Reading an antibody interface with a YlxR family protein

The starting design is an antibody Fv whose heavy chain (HC) and light chain (LC) sit across an arginine-rich patch of strands and loops on a YlxR family protein from Chloroflexota. Every structure and outcome here is computed, and none rests on a laboratory measurement of binding.

The target: MGGSPRPRPTRTCVACRTERDKRALVRVVRTPDGLTTLDPTGRLAGRGAYLCADGACWQAALKRRSIEHALGVSLAPELRARLSAGPEPTRTPTEGGSSGT

The starting design: VH: QVQLVQSGAEVKKPGASVKVSCKASGYTFTDDSIHWVRQAPGQGLEWMGRIDPDDGDTKYAPRLQDRVTMTRDTSTSTVYMELSSLRSEDTAVYYCARHDYKGSEWYWGQGTTVTVSS VL: DVVMTQSPLSLPVTLGQPASISCKSSQSLEQYYVSGALHWFQQRPGQSPRRLIYKVSNRDSGVPDRFSGSGSGTDFTLKISRVEAEDVGVYYCMQLLLEPLTFGQGTRLEIK

Here is the predicted structure of the unmutated complex.
């Protein structure tokens, strides 16, 4: 096995239960301090749950509390709002300094 | 009581592989990540990777990614770390550690000494 | 990767005197709405590491109150108010914001 490439990592979406390439999923993490947040790096320490990145499952996940069940914690209000809004479209190029309200 | 009991010391030649086990008890095995950390003689601690026992999800330190494999057996509550293509610089004590996401606990196994010499 | 830098690396202390160990991260440990992503461990000679302080400032069960942790952002400190003989060992900080998890180099505390 030393010369064989590793299989591409897959994960299961907590809402639709479909196994997908990890790149087609977005990670939600429960951090060590109990916060739930999207993990844009894929490297945040904590317990992860995965959702389809295209947003197709996000409303169902919110309704069924799929993320809360997988992580054992309530969603932060900011995360709930972001999931309700759906995945972001092509971003306007603003980096690091964008004001929000 | 949480316990992490590791397999015994190993002596290996360069180029071989070693597989260290870590048997967990005293908590729900699938709730928490198991991390592996090693310490070469007289040196500091180096994180090798972790495995989430519920689904087997792994993350490896980039410097070891090509040589390390972590697996688990939920029926025996045991995690395994395998390091291949051993070199003398892999001589170290290998620890498993439990990271409890709820209580922020970090509990260490007793360590397994792996010696790589010709 | 987040680099953790400890100082001093060697800390000779007279019994009963205070000791202080600094830990600095190469980037803030207060990102992505996360806080408290810093632990301190003690390793006595010949033993596994043991957690002393979790989430920057919380003492683990059984840790004497002479140990305290503080800090935020990139700067963290472990203090021992009065060093005792049993405190001899190596102390490590560890960040747990981003994988790979990373440790400081260690501070060897010795009684002089």
């Amino acid at each position: 096995m030393g010369g064989s490439p590793r299989p591409r990592p897959t994960r299961t979406c907590v809402a639709c239960r479909t196994e997908r390439d990890k790149r087609a999923l977005v990670r939600v993490v429960r951090t060590p301090d109990g916060l739930t947040t999207l993990d844009p790096t894929g490297r945040l320490a904590g317990r992860g749950a995965y959702l389809c990145a295209d947003g197709a499952c996000w409303q169902a996940a919110l309704k069924r509390r799929s993320i809360e069940h997988a992580l054992g914690v309530s969603l932060a209000p900011e995360l709930r709002a972001r999931l309700s809004a759906g995945p972001e479209p092509t971003r306007t190029p603003t980096e690091g300094g964008s004001s929000g309200t | 009581q949480v316990q992490l009991v590791q397999s015994g010391a190993e002596v290996k030649k360069p180029g071989a592989s070693v597989k260290v086990s870590c048997k967990a008890s005293g908590y729900t095995f699938t709730d928490d990540s198991i991390h592996w950390v090693r310490q070469a003689p007289g040196q500091g601690l180096e994180w090798m990777g972790r495995i989430d026992p519920d689904d087997g999800d792994t993350k490896y330190a980039p410097r070891l990614q090509d040589r390390v494999t972590m697996t688990r057996d939920t029926s025996t509550s045991t995690v395994y770390m395998e390091l291949s293509s051993l070199r003398s610089e892999d001589t170290a004590v290998y620890y498993c550690a439990r990271h409890d996401y709820k209580g922020s606990e970090w509990y260490w196994g007793q360590g397994t000494t792996v010696t790589v010499s010709s | 990767d987040v680099v953790m830098t400890q100082s001093p690396l060697s800390l000779p202390v007279t019994l009963g005197q205070p000791a202080s160990i600094s830990c600095k991260s190469s980037q803030s440990l207060e990102q992505y709405y996360v806080s408290g992503a810093l632990h301190w461990f003690q390793q006595r000679p010949g033993q596994s590491p043991r957690r002393l302080i979790y989430k920057v400032s919380n003492r683990d069960s059984g840790v004497p109150d002479r140990f305290s942790g503080s800090g935020s952002g990139t700067d963290f400190t472990l203090k021992i108010s009065r060093v005792e003989a049993e405190d001899v060992g190596v102390y490590y900080c560890m960040q747990l914001l981003l994988e790979p998890l990373t440790f400081g180099q260690g501070t060897r505390l010795e009684i002089k």

Residues are numbered sequentially along each chain. HC Asp54 and Asp57 form salt bridges with target Arg47 and Arg11, while the third LC loop runs along target Arg43 to Ala45. Both chains meet at target Pro32. Each variant is compared with the parent, meaning the best design so far.

What happens with asparagine in place of HC Ser104, a third-loop residue that only grazes target Pro32? The variant scores level with the parent and is not kept. Asparagine grazes the proline too, so swapping small polar residues here probably matters little, although LC contacts with target Arg43 and Leu44 drop away.

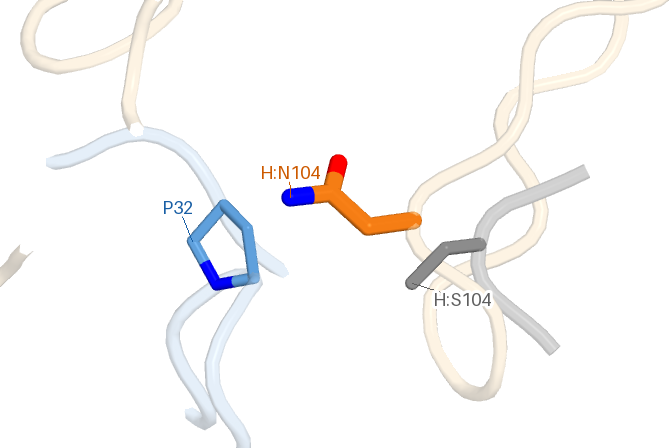
Asparagine (orange) in place of HC Ser104 (gray), with target Pro32 (blue). Dashes in these pictures mark polar contacts in a single prediction; the text goes by what most predictions agree on, which may be fewer bonds.

How does lysine fare in place of LC Leu97, which rests against target Leu44 and shares a backbone hydrogen bond with target Ala45? It ranks lower and is set aside. No reliable pose emerges, so we can only suspect that a charged side chain sits poorly beside the target's leucine.

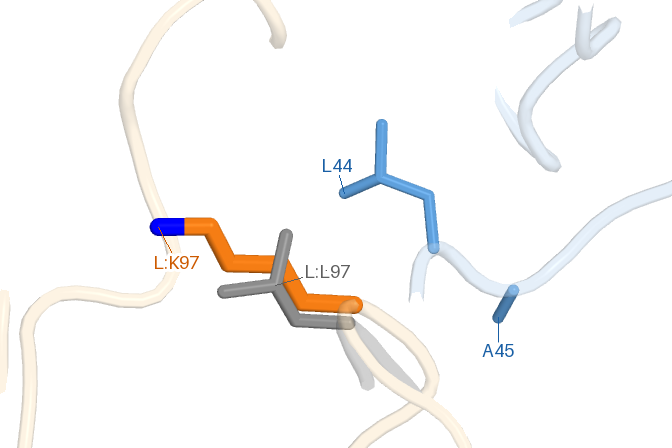
Lysine in place of LC Leu97, with target Leu44 and Ala45.

What about tryptophan in place of HC Ser104, together with glutamine in place of LC Glu99? The serine skims target Pro32, while the glutamate lies against target Ala45 and bonds backbone to backbone with target Arg43. The pair is a predicted loss, and the parent stays. The pose is too uncertain to read, and either added bulk or lost negative charge could be responsible.

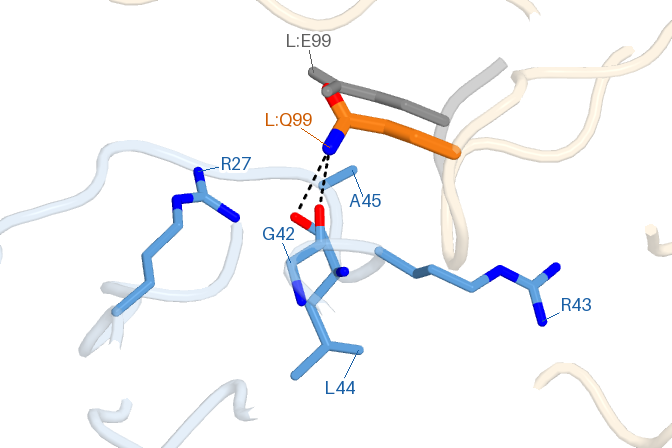
Glutamine in place of LC Glu99, with target Arg27 and Gly42 to Ala45.

What does phenylalanine do in place of HC His99, the third-loop residue lying against target Pro32? The modelled interaction gets much stronger, and this variant becomes the parent. Phenylalanine keeps the proline contact, and a nonpolar aromatic face probably suits that hydrocarbon ring better than polar histidine does. Nearby, HC Tyr101 gains contact with target Arg30 and a hydrogen bond to the backbone of target Arg47. HC framework bonds to target Arg6 disappear, as does the contact of LC Leu97 with target Leu44.

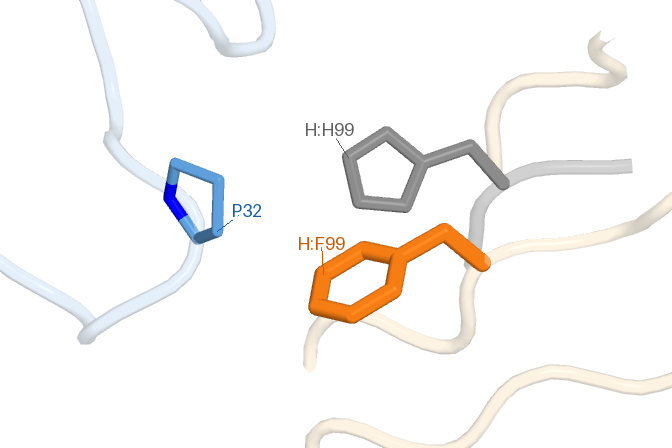
Phenylalanine in place of HC His99, with target Pro32.

What follows from valine in place of HC Tyr101 and phenylalanine in place of LC Leu96? The tyrosine spans target Arg30 to Pro32, Gly46 and Arg47, and the leucine touches target Pro32. This variant scores far below the parent and is dropped. Valine reaches only Arg30, whereas phenylalanine keeps Pro32 and adds target Ala45. Losing the tyrosine's broad coverage is the likelier cause, though the two mutations are not separated.

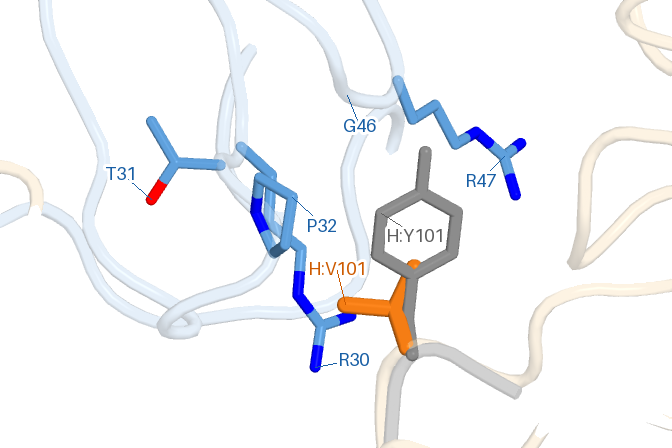
Valine in place of HC Tyr101, with target Arg30 to Pro32, Gly46 and Arg47.

How does threonine compare in place of LC Val34, a first-loop residue resting on target Thr31? It ranks lower, so valine stays. Threonine still touches Thr31, but HC Tyr101 loses target Arg30 and LC Ser35 loses a hydrogen bond to target Asp33. Valine and threonine have similar shapes, which suggests that this spot prefers a methyl group to a hydroxyl.

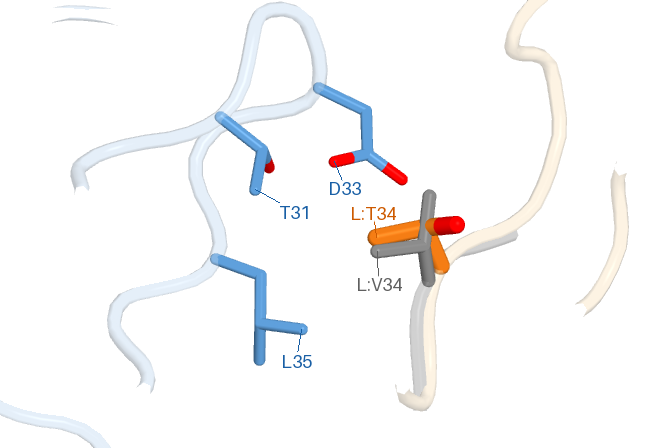
Threonine in place of LC Val34, with target Thr31, Asp33 and Leu35.

What if isoleucine goes in place of both HC Phe99, on target Pro32, and LC Leu98, on target Arg43 and Leu44? The result is a large predicted loss, and neither mutation is kept. HC Ile99 makes no consistent contact, LC Ile98 retains only Arg43, and HC Tyr101 loses its hydrogen bond. Isoleucine branches close to the backbone and may fit either site poorly despite being hydrophobic.

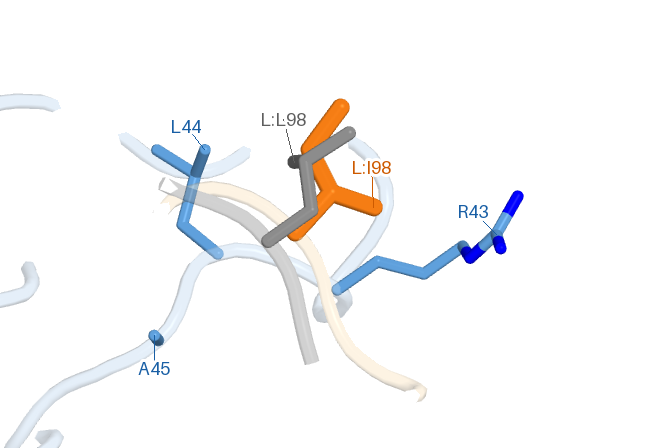
Isoleucine in place of LC Leu98, with target Arg43 to Ala45.

What comes of glycine in place of HC Arg50 and phenylalanine in place of LC Tyr32? The second-loop arginine sits near another positive charge, target Arg27, and the tyrosine touches target Leu44. The modelled interaction gets weaker, leaving the parent unchanged. Glycine has no lasting contact, and phenylalanine touches target Thr41 and Leu44. HC Lys59 now lies near Arg27, so the repulsion may simply have moved. A looser loop or the missing hydroxyl could also contribute.

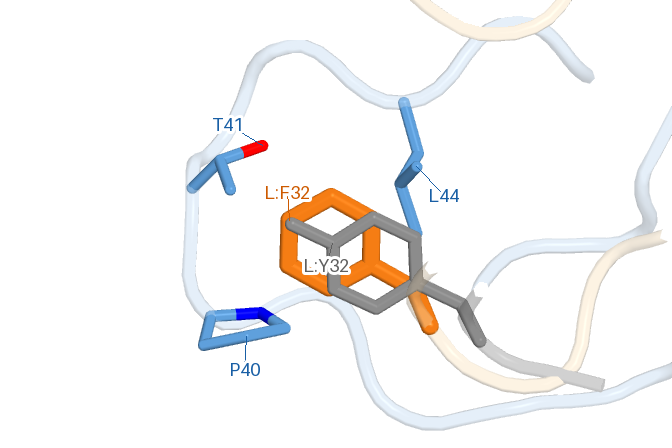
Phenylalanine in place of LC Tyr32, with target Pro40, Thr41 and Leu44.

Where does glycine in place of HC Asp52 land, given that this second-loop aspartate only brushes target Arg47 and Gly48? It scores below the parent and is discarded. Glycine makes no regular contact, and hydrogen bonds from HC Tyr101 and LC Ser35 are lost. The aspartate may help by steadying its loop or by offering negative charge near Arg47.

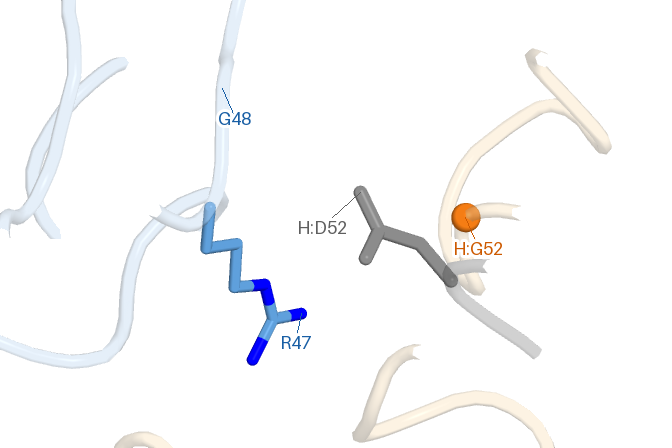
Glycine in place of HC Asp52, with target Arg47 and Gly48.

And glutamine in place of HC Asp31, a first-loop residue whose backbone hydrogen-bonds to target Arg47? The ranking is essentially unchanged, and the parent stays. The bond survives, as one might expect when it needs no particular side chain. HC Asp32 gains a salt bridge with target Arg30, without evident net benefit.

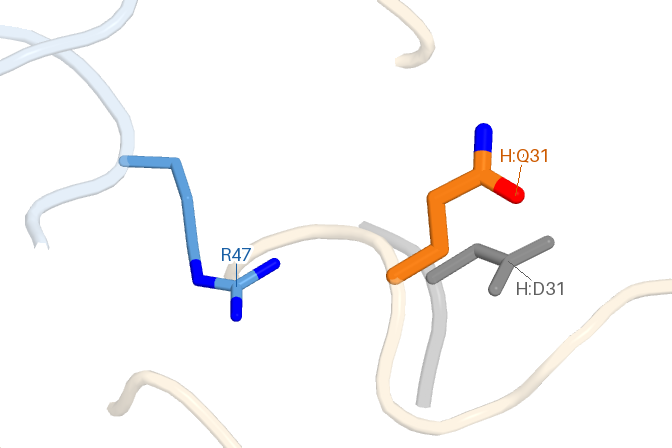
Glutamine in place of HC Asp31, with target Arg47.

What is the effect of histidine in place of HC Phe99 plus glycine in place of HC Tyr101? Both old rings touch target Pro32, and the tyrosine also covers target Arg30, Thr31, Gly46 and Arg47. The variant ranks far lower and is not kept. Histidine still meets Pro32, but glycine offers only a backbone hydrogen bond to target Gly34. Undoing the earlier phenylalanine mutation probably explains part of the loss, so the tyrosine's share is uncertain.

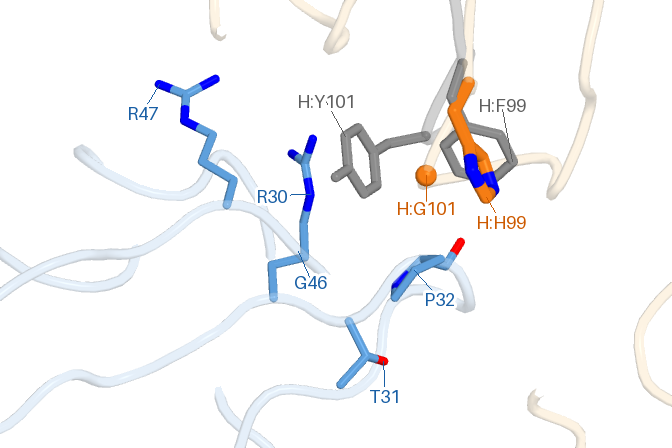
Glycine in place of HC Tyr101 and histidine in place of HC Phe99, with target Arg30 to Pro32, Gly46 and Arg47.

How about asparagine in place of HC Ser104 alongside tyrosine in place of LC Leu96? The serine just reaches target Pro32, and the leucine rests on it. This brings a predicted gain, and both mutations pass into the parent. Tyrosine keeps Pro32 and both touches and hydrogen-bonds to target Asp33, while LC Ser35 gives up its bonds to that aspartate. Asparagine has no persistent contact and was neutral alone in the starting design, so the tyrosine is the likelier source.

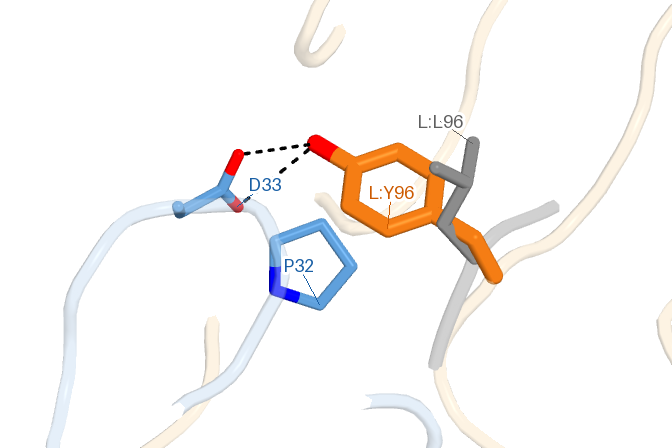
Tyrosine in place of LC Leu96, with target Pro32 and Asp33.

What does serine do in place of HC Asp57, the second-loop salt-bridge partner of target Arg11? The variant scores below the parent, so aspartate remains. Serine holds no target contact, and HC Tyr101 loses touch with target Gly46 and Arg47. A short, neutral side chain apparently cannot stand in for the charge pair.

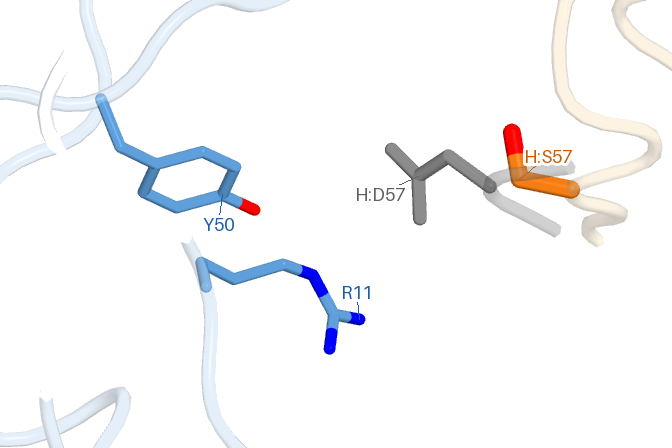
Serine in place of HC Asp57, with target Arg11 and Tyr50.

How does valine fare in place of LC Tyr96, which covers target Pro32 and hydrogen-bonds to target Asp33? The modelled interaction gets much weaker, and tyrosine is retained. Valine touches Pro32 but no longer reaches Asp33. With no other contacts changing, this single mutation supports the idea that the tyrosine's reach and hydroxyl matter.

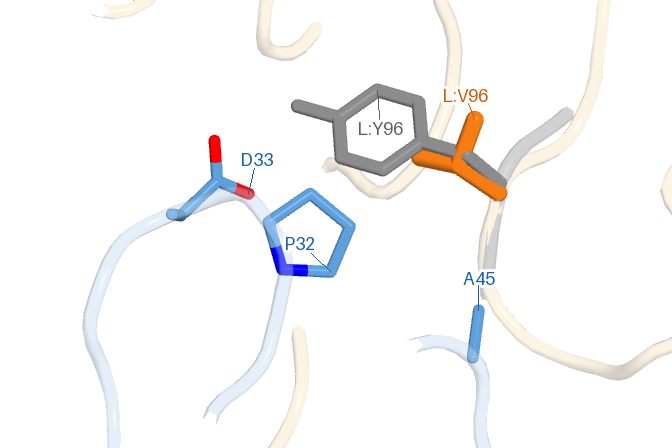
Valine in place of LC Tyr96, with target Pro32, Asp33 and Ala45.

What about glutamine in place of LC Tyr33, a first-loop residue that skims target Leu35 and Thr37? It ranks higher and becomes the parent. Glutamine touches the same residues just as lightly, while neighboring LC Tyr32 gains contact with target Pro40. Removing a bulky ring may let the loop settle, but the contacts offer little firm explanation.

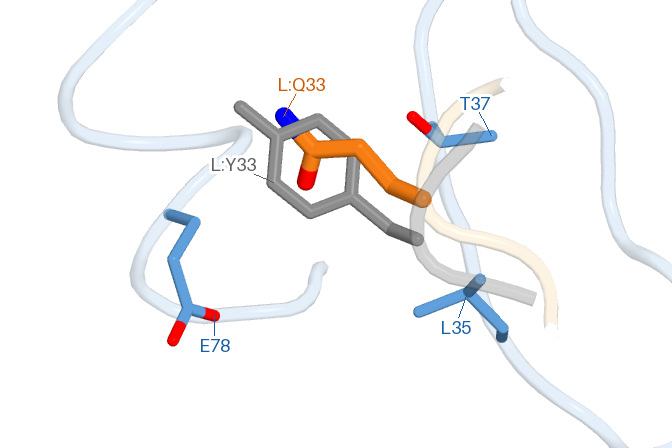
Glutamine in place of LC Tyr33, with target Leu35, Thr37 and Glu78.

What happens with serine in place of LC Glu99, which makes backbone hydrogen bonds to target Arg43 and lies against target Ala45? The predicted loss is large, and glutamate stays. The bonds to Arg43 persist, but the Ala45 contact goes, and HC Asp31 and Tyr101 both lose their hold on target Arg47. Glutamate's length and charge may help seat the whole Fv on this positive surface.

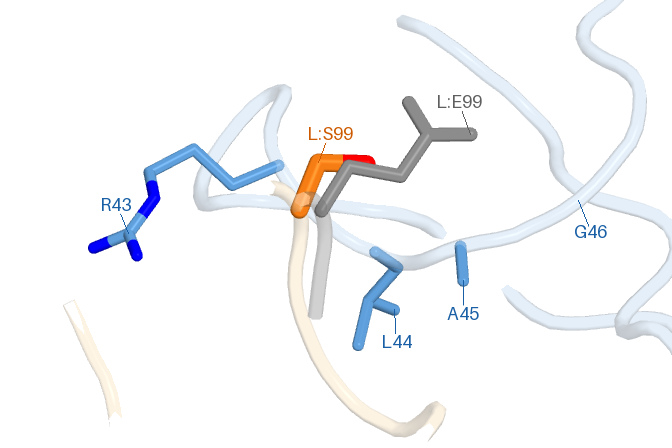
Serine in place of LC Glu99, with target Arg43 to Gly46.

How does asparagine compare in place of LC Gln33, which lightly touches target Leu35 and Thr37? It scores about even with the parent and is not carried forward. Asparagine hydrogen-bonds to Thr37, and HC Asp52 gains a salt bridge with target Arg47. Such polar contacts may only repay the cost of displacing water.

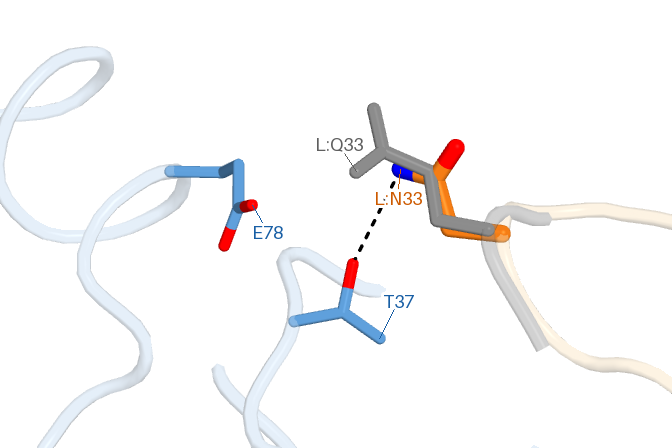
Asparagine in place of LC Gln33, with target Thr37 and Glu78.

The best design overall carries HC Phe99 and Asn104 with LC Gln33 and Tyr96, and it ranks far higher than the start, with a confidently predicted interface.

Its sequence: VH: QVQLVQSGAEVKKPGASVKVSCKASGYTFTDDSIHWVRQAPGQGLEWMGRIDPDDGDTKYAPRLQDRVTMTRDTSTSTVYMELSSLRSEDTAVYYCARFDYKGNEWYWGQGTTVTVSS VL: DVVMTQSPLSLPVTLGQPASISCKSSQSLEQYQVSGALHWFQQRPGQSPRRLIYKVSNRDSGVPDRFSGSGSGTDFTLKISRVEAEDVGVYYCMQYLLEPLTFGQGTRLEIK

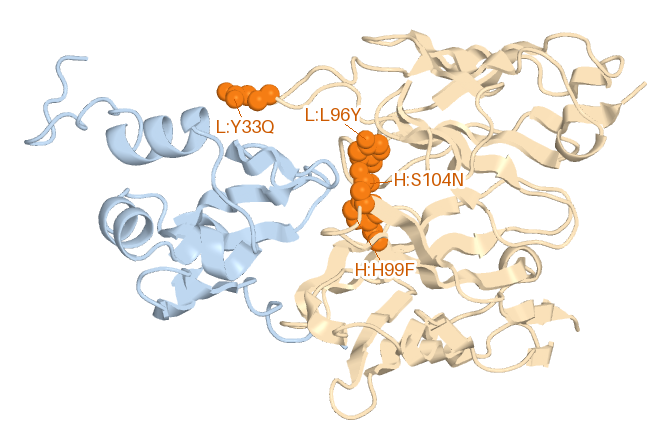
The whole final complex, with the target pale blue, the binder pale orange and the side chains that differ from the start as orange spheres.

The predictions favor aromatic rings around target Pro32: phenylalanine at HC 99, a tyrosine at LC 96 that also bonds to target Asp33, and probably tyrosine at HC 101, though that position changes only in paired mutations. They also favor acidic residues near the target's arginines, namely aspartate at HC 52 and 57 and glutamate at LC 99. Nonpolar side chains appear to suit LC Val34 and Leu97, and perhaps LC Leu98. At LC 33, either glutamine or asparagine is preferred to tyrosine, while HC 31 and 104 tolerate the modest polar swaps tried.

The predictions argue against trading the central rings for small or branched side chains, removing those acidic groups, or putting polar groups at the nonpolar contacts. They also caution against treating a lightly touching residue such as HC Asp52 as dispensable.